The target is a glutathione transferase from Entelegynae.

Target sequence: MAKYKIIDYVYPTTGELARLILQYKDVEYDDEKVDSPDRIYEAEEDSPFGVLPILLVDGKVVAQQNGIPRYLARELDLVGRNNEEAAICDMVMDGLGVMFSKVRGNQISKLDAKQQIALFKQMIEEDVPRFLAKYERFLEKSDLKSGYLASEQLTWCDLGVALTFAGMQIRQPKLLEKYPRLKHFVDKVTANDVVSLFIETELAPCSRKVIDGAMKAHFGAKRLHPVPPRMNAAPLHPMIPFYASQA

Starting binder sequence: SKMLKEFLKEQGASDFEELKEIMGTLDRDILERTLDFTIDLGEETFGNGFEMSWVMFPVKKIADNISKGNYQQGFEDLALLLELIIEANEKR

Predicted complex (target, then binder):
Amino acid sequence: MAKYKIIDYVYPTTGELARLILQYKDVEYDDEKVDSPDRIYEAEEDSPFGVLPILLVDGKVVAQQNGIPRYLARELDLVGRNNEEAAICDMVMDGLGVMFSKVRGNQISKLDAKQQIALFKQMIEEDVPRFLAKYERFLEKSDLKSGYLASEQLTWCDLGVALTFAGMQIRQPKLLEKYPRLKHFVDKVTANDVVSLFIETELAPCSRKVIDGAMKAHFGAKRLHPVPPRMNAAPLHPMIPFYASQA
Amino acid sequence: SKMLKEFLKEQGASDFEELKEIMGTLDRDILERTLDFTIDLGEETFGNGFEMSWVMFPVKKIADNISKGNYQQGFEDLALLLELIIEANEKR
């Protein structure tokens, strides 16, 4: 058995950054993707916060969207050269959390549809552009020659930010056109062969089958088409979608 | 927009405003087909990214309203969601 095991849903989640870190450092790991209600329930009970993904390190649980990749980054020398650079990694990744905070902080599953639509609209029209500008400005003010966010060496926050915006950019190719420094940064990080392959194989557009599977996993028995007649949500944290949780 | 134009033609609408008039008849089958199209357009617009996961939250609520016969509320929320996704699709 490998030292590291990820237990996750069958669709992309916040676990993608952990997978990328492990692959970037060429570290073996076991990857269990759960797809049955009983197995999902068991796995969620092993999480201290009732949601997946979790990381098992020699059987010990590490959880949460930034807790998991930060742990791996500390283990695998991806936190920079000193405490200041490690703190900048944390600042940068916390910034992604703020970018998605309106949806995450409101317990989205408890809101009605009009409220959910309004928060999603604010996020894509206001928060995302505002934070793209903030990351552009962060890079503009940086003295680093590497072009990375925290260190002259690549760190986990570079992988995290690049993965987030590269993921968005797959279906929104003009996303970064007004942010040339951020675009260059994302292009630089994703030009790495491991990162490029990961994006091509793991972040490619979901098939309808994967979306329907996610609906079934989260909301009970569901069909490919049409819309589910009623959804009985498991006690799932609103951070389950990878990029929403990443934020 | 090619997907939208094709769907509009299938429904007998020339634009989104006409589609909303058709949806406003509160026919369950029309609402269900439109919601299914909204999901497909969402996938085309956002892919497997985080945005699509967020779209599925209001989809669940809309579906529940339609299944319970709350067609007016289902229509209103569906029109808002579809309008948002159309606008996002056109900007990409």

Nothing here is measured in a lab: every structure and outcome is a computed prediction.

## Round 1: K60→R/K61→M

In the binder's helix 4, K60 grazes target F219, while K61 hydrogen-bonds to the backbone of target S109 and L111 and rests against A113 and Q116. The predicted effect of K60→R/K61→M is weaker binding, so the starting design remains the current lead.

R60 makes only glancing contacts, and M61 lies against target D112 and A113. Methionine cannot replace lysine's hydrogen bonds, a plausible cause, although paired substitutions cannot be judged separately.

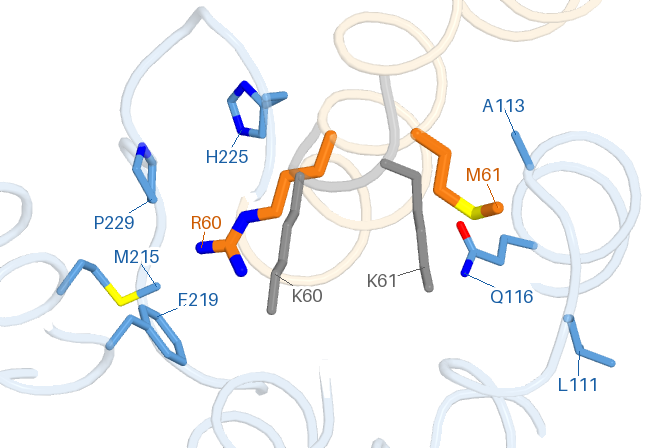
K60→R/K61→M near target L111, A113, Q116 and F219, with old side chains gray, new ones orange and target residues blue. Throughout, dashed lines are the polar contacts of just the one model drawn; the text follows the consensus of the predictions, so the two can differ.

## Round 2: W54→M/R92→Q

Binder W54, in helix 4, sits against target V103, F120, M123 and A244. The binder's terminal R92 hydrogen-bonds to the backbone of target R171 and touches Q172. With W54→M/R92→Q installed, the binder is predicted to be inferior, and both are dropped.

M54 keeps most of those hydrophobic neighbours, but Q92 only brushes target R171. Losing the broad aromatic surface, the hydrogen bond or both may be responsible.

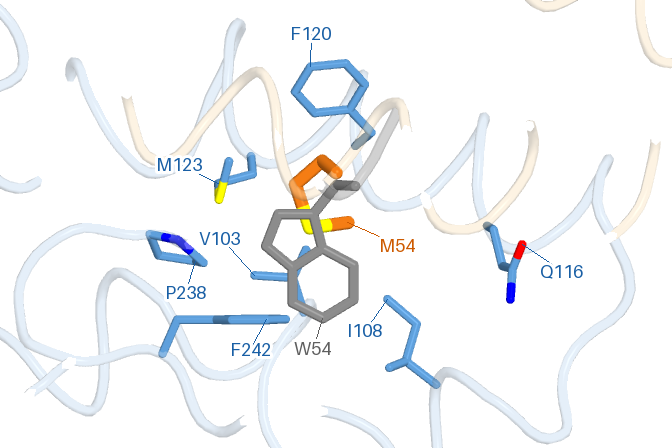
W54→M among target V103, I108, F120 and M123.

## Round 3: I62→A/E87→N

Binder I62, in helix 4, skims target A113. In helix 5, E87 forms a salt bridge with target K121, close to the like-charged E125. In terms of predicted binding, this pair makes the binder far inferior to the current lead.

Neither new residue holds a steady contact, and the binder docks differently. The salt bridge may help set its orientation, or isoleucine may support its fold.

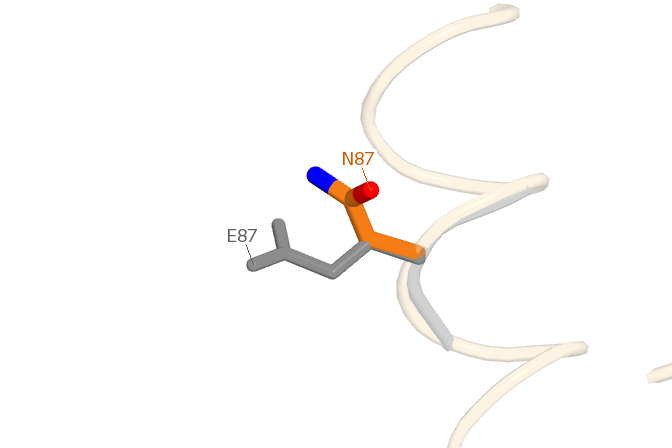
E87→N, with the old binder laid onto the new pose and no target residue close enough to draw.

## Round 4: F46→M/E51→K

Binder F46, in helix 3, and E51, in helix 4, both touch target F120. E51 also meets target M168 and hydrogen-bonds to Q172. Think of this pair as a large predicted downgrade to binding.

The binder adopts a different pose, where M46 still reaches target F120 but K51 has no stable partner. A positive charge may be unwelcome at this largely hydrophobic spot.

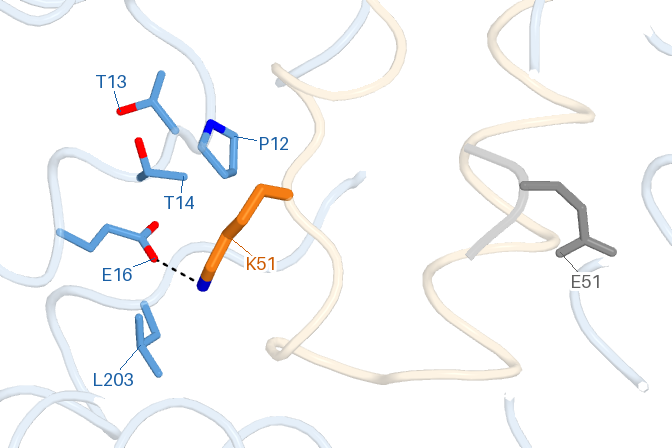
E51→K near target P12, T13, E16 and L203, with the old binder laid onto the new pose.

## Round 5: D77→H/K91→L

In binder helix 5, D77 rests on target A113, and K91 lightly touches target E125 and K174. The computed call on D77→H/K91→L is much worse, leaving the current lead unchanged.

H77 spreads across target D112, A113 and K114, L91 has no lasting contact, and binder E51 loses its hydrogen bond. The bulkier histidine may nudge the helix out of place: touching more residues need not mean fitting better.

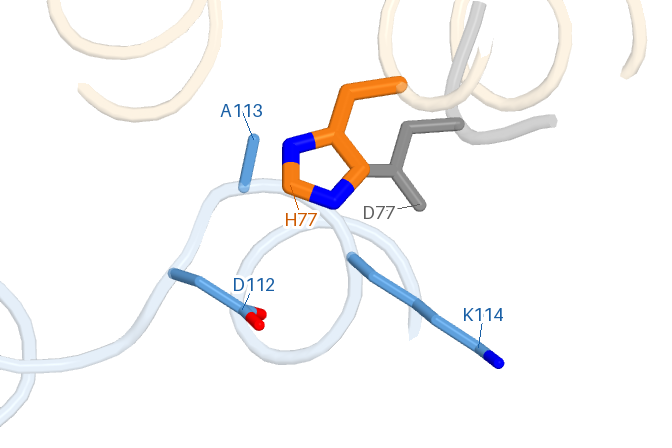
D77→H beside target D112, A113 and K114.

## Round 6: V59→A/R92→Y

Binder V59, in helix 4, has no steady target contact, while R92 bonds to the backbone of target R171. This variant gives a predicted loss of affinity and is set aside.

Y92 hydrogen-bonds to target Q172 instead, and binder E43 leaves target I211 as the pose shifts. The new bond may be a poor exchange, or alanine may loosen the binder's internal packing.

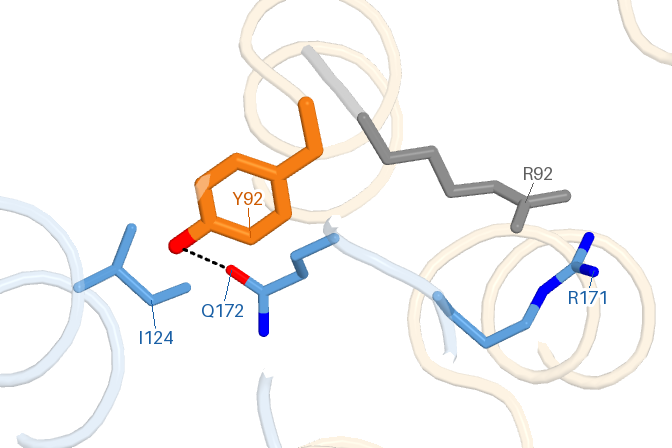
R92→Y near target I124, R171 and Q172.

## Round 7: S53→Q/W54→F

In binder helix 4, S53 touches target P241, and W54 occupies the target patch around V103, F120 and M123. The predicted effect of S53→Q/W54→F is stronger binding, and this variant becomes the current lead.

Q53 hydrogen-bonds to the backbone of target P12, while F54 nestles against target F100, V103, R104 and F120. Binder F50 also picks up target L163. Glutamine's longer reach, a compact ring that remains aromatic, or both could explain the gain.

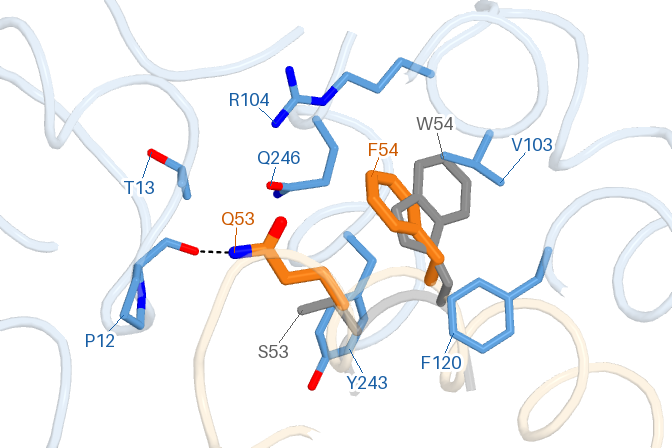
S53→Q/W54→F among target P12, V103, R104 and F120.

## Round 8: E32→D/R92→Y

Binder E32, in helix 3, just reaches target V227, and R92 now simply leans on target Q172. With E32→D/R92→Y installed, the design is expected to be a poorer binder.

D32 makes no stable contact, and Y92 stays on target Q172. The pose shifts, costing binder Q53 its hydrogen bond and F50 its contacts with target L163 and T164. These distant losses may contribute, but the local contacts explain little.

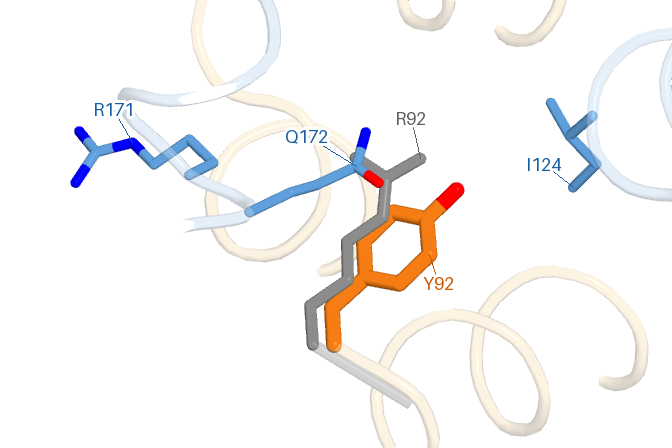
R92→Y beside target I124, R171 and Q172.

## Round 9: E43→Q/F54→W

Binder E43, in helix 3, touches target C206 and forms a salt bridge with R208, while F54 sits by target F100, V103, R104 and F120. This pair leaves predicted binding on par with the current lead, which is retained.

Q43 hydrogen-bonds to the backbone of target S207 and R208 and reaches I211. W54 covers target V103, I108, L119, F120 and M123. Either both substitutions are tolerated or their effects cancel. Binder F50 and Q53 lose the same contacts as in round 8, so those losses alone seem not to decide the outcome.

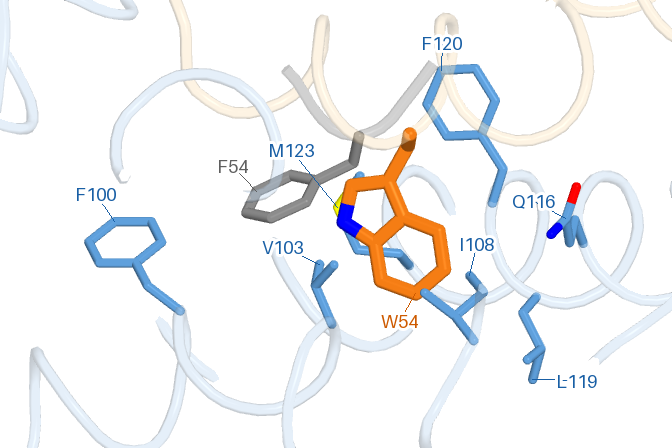
F54→W among target V103, I108, L119, F120 and M123.

## Round 10: F46→K/K91→Y

Binder F46 lies against target F120 and I124, and K91 now forms a salt bridge with target E125. Think of F46→K/K91→Y as a severe downgrade in predicted binding.

The variant cannot be placed reliably on the target, so its contacts are unknown. Putting a charge against hydrophobic residues while removing a salt bridge is a plausible cause.

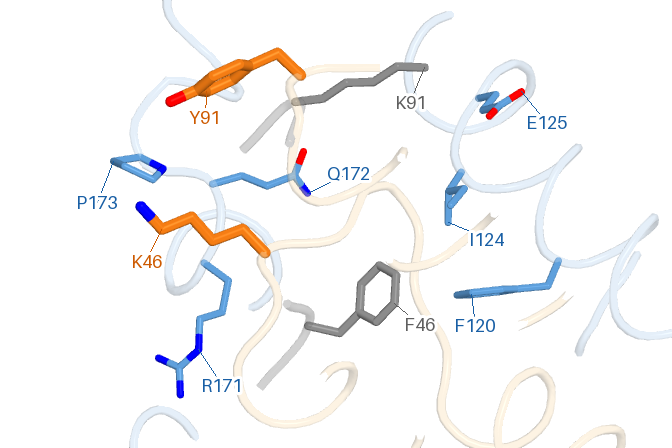
F46→K/K91→Y laid onto the earlier design's pose, near target F120, I124 and E125.

## Round 11: E32→K/K60→E

These substitutions reverse two binder charges: E32 grazes target V227, and K60 has no consistent partner. The computed call is much worse.

K32 holds no contact, E60 lies on target F219, and binder F46 comes away from target F120. A carboxylate is a poor match for an aromatic face, and the reversals may also disturb the binder itself, but the contacts do not clearly explain so large a drop.

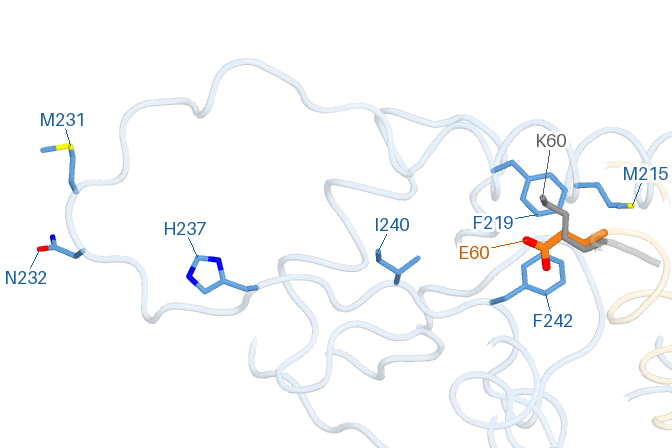
K60→E near target M215, F219, M231 and F242.

## Round 12: L80→T/R92→I

Binder L80, in helix 5, presses against target K114 and I117, while R92 touches target Q172. This variant shows a large predicted loss of affinity and is discarded.

I92 keeps the contact with target Q172, but T80 scarcely reaches target I117. Threonine is shorter, more polar and less suited to helices than leucine, so it probably covers this surface poorly, though the terminal substitution may share the blame.

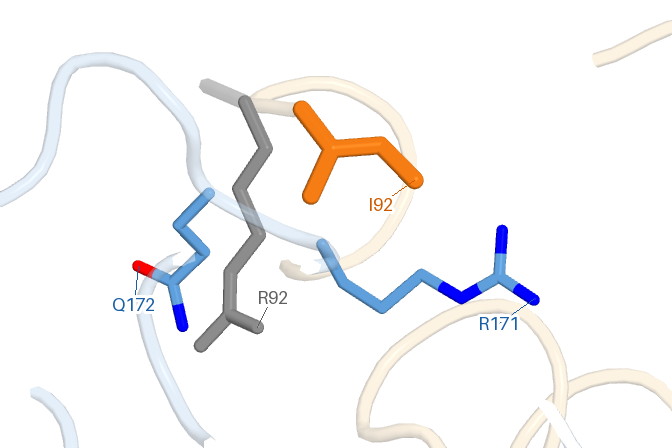
R92→I beside target R171 and Q172.

## Round 13: D36→N/E43→L

In binder helix 3, D36 and E43 both form salt bridges with target R208, and they touch target L224 and C206, respectively. The predicted effect of D36→N/E43→L is tighter binding. Both join Q53 and F54 in the current lead.

N36 holds target R208 through hydrogen bonds, while L43 lies along target S207, R208 and I211. Binder E44 gains a salt bridge with target R171. Neutral partners apparently serve R208 well at these positions, and leucine plausibly suits the nonpolar surface of I211 and the arginine's stem.

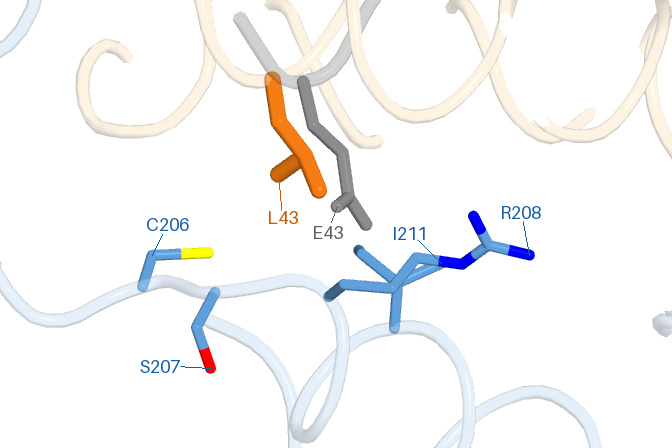
E43→L beside target C206, S207, R208 and I211.

## Round 14: N48→E/S67→E

In binder helix 4, N48 hydrogen-bonds to the backbone of target L203 and touches C206, whereas S67 has no regular contact. With N48→E/S67→E installed, the binder is predicted to be inferior, so the current lead stands.

E48 meets target P205 and bonds to the backbone of C206, E67 finds no partner, and binder F46 loses target I124. That lost packing or the added charge at position 67 might matter, but the cause is unclear.

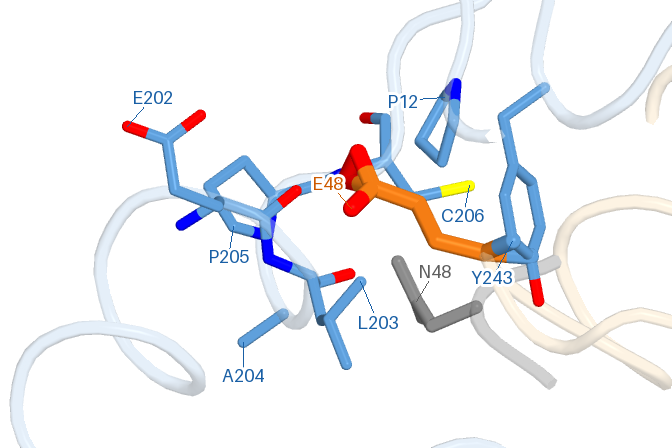
N48→E near target L203, P205 and C206.

## Round 15: F54→L/R92→D

Binder F54 contacts target F100, V103, R104, F120 and M123, and R92 again bonds to the backbone of target R171. This pair is expected to make binding far weaker than the current lead's.

L54 no longer reaches target F100 or R104, and D92 disengages. The result echoes round 2 in suggesting that position 54 needs an aromatic ring, although both rounds also replace R92.

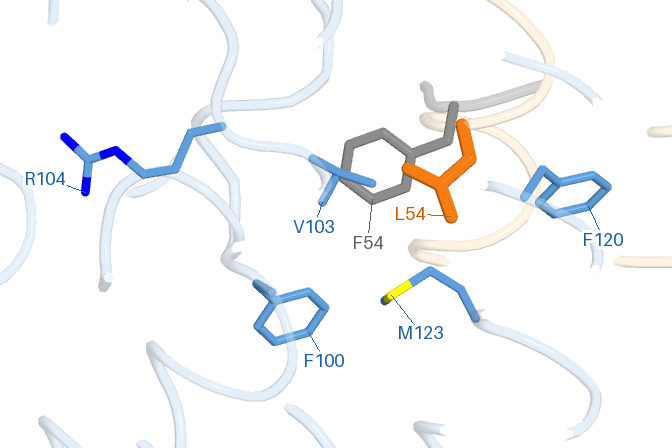
F54→L among target F100, V103, R104, F120 and M123.

## Round 16: K61→T/S67→Y

Binder K61 still hydrogen-bonds to the backbone of target S109 and L111, while S67 lacks a steady partner. Think of K61→T/S67→Y as an expected downgrade to binding.

T61 retains only target A113, and Y67 brushes target R223 and A233. Threonine is probably too short to reach the backbone carbonyls. As in round 1, losing lysine's hydrogen bonds accompanies a poorer prediction.

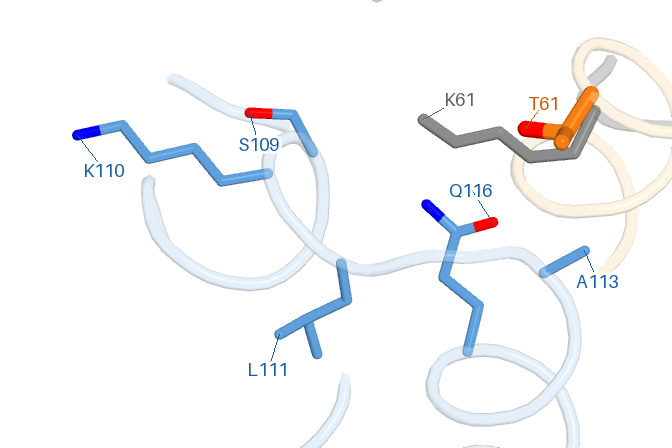
K61→T near target S109, L111, A113 and Q116.

## Round 17: R28→K/S67→T

Neither binder R28, in helix 3, nor S67 consistently touches the target. The computed call on R28→K/S67→T is no real difference, and neither is carried forward.

K28 and T67 also stay out of steady contact. Conservative substitutions away from the interface probably change little that the target can sense.

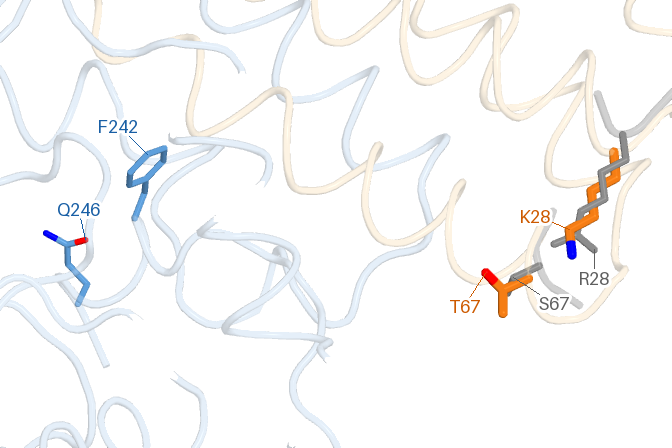
R28→K/S67→T, shown with target F242 and Q246.

## Round 18: N48→E/E51→V

Binder N48 bonds to the backbone of target L203, while E51 lies against target F120 and M168 and hydrogen-bonds to Q172. This variant gives a predicted gain in affinity and becomes the current lead.

E48 fits against target P12, C206 and V210 and bonds to the backbone of S207. V51 meets target I211, binder F50 gains target F100 and M168, and the backbone of binder T45 now bonds to target Q172, though binder E44 loses its salt bridge. A small hydrophobic residue at 51 may let this region settle more snugly. N48→E also appears in round 14 with a different partner, so neither substitution earns the credit alone.

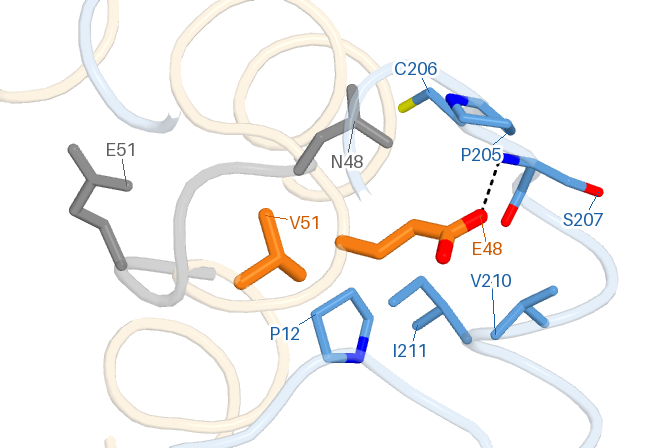
N48→E/E51→V near target P12, C206, S207, V210 and I211, with the old binder laid onto the new pose.

## What the predictions favor

The best design carries D36→N/E43→L/N48→E/E51→V/S53→Q/W54→F. It is predicted to bind far better than the start, with a confidently modelled interface.

Final binder sequence: SKMLKEFLKEQGASDFEELKEIMGTLDRDILERTLNFTIDLGLETFGEGFVMQFVMFPVKKIADNISKGNYQQGFEDLALLLELIIEANEKR

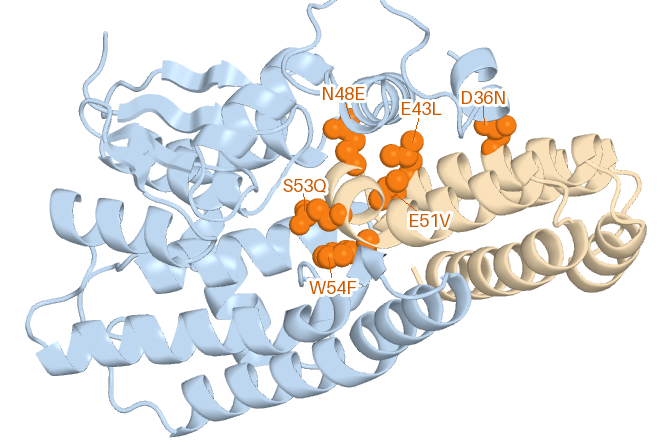
The whole final complex, with the target pale blue, the binder pale orange and side chains that differ from the start as orange spheres.

Because every round pairs two substitutions, preferences at single positions are inferences. The predictions favor a hydrophobic centre: an aromatic residue at binder position 54 against target F100, V103, F120 and M123, flanked by binder F46 and F50. Binder leucines 80, 81 and 84 extend this cover over target I117, F120 and I124. A second nonpolar patch, around target I211, takes binder L43, V51, M52 and M56.

Around these patches, they favor polar side chains that reach the target's backbone: binder E48 to S207, Q53 to P12, and K61 to S109 and L111. Binder N36 and D40 hold target R208, and binder E87 pairs with target K121.

They disfavor lysine at binder positions 46 and 51, glutamate at 60, nonaromatic residues at 54, a bulky ring at 77, a small polar residue at 80, and giving up K61 or E87. Every variant replacing binder R92 also fares worse, so keeping it is the safer choice, even though it is not among the final design's contacts.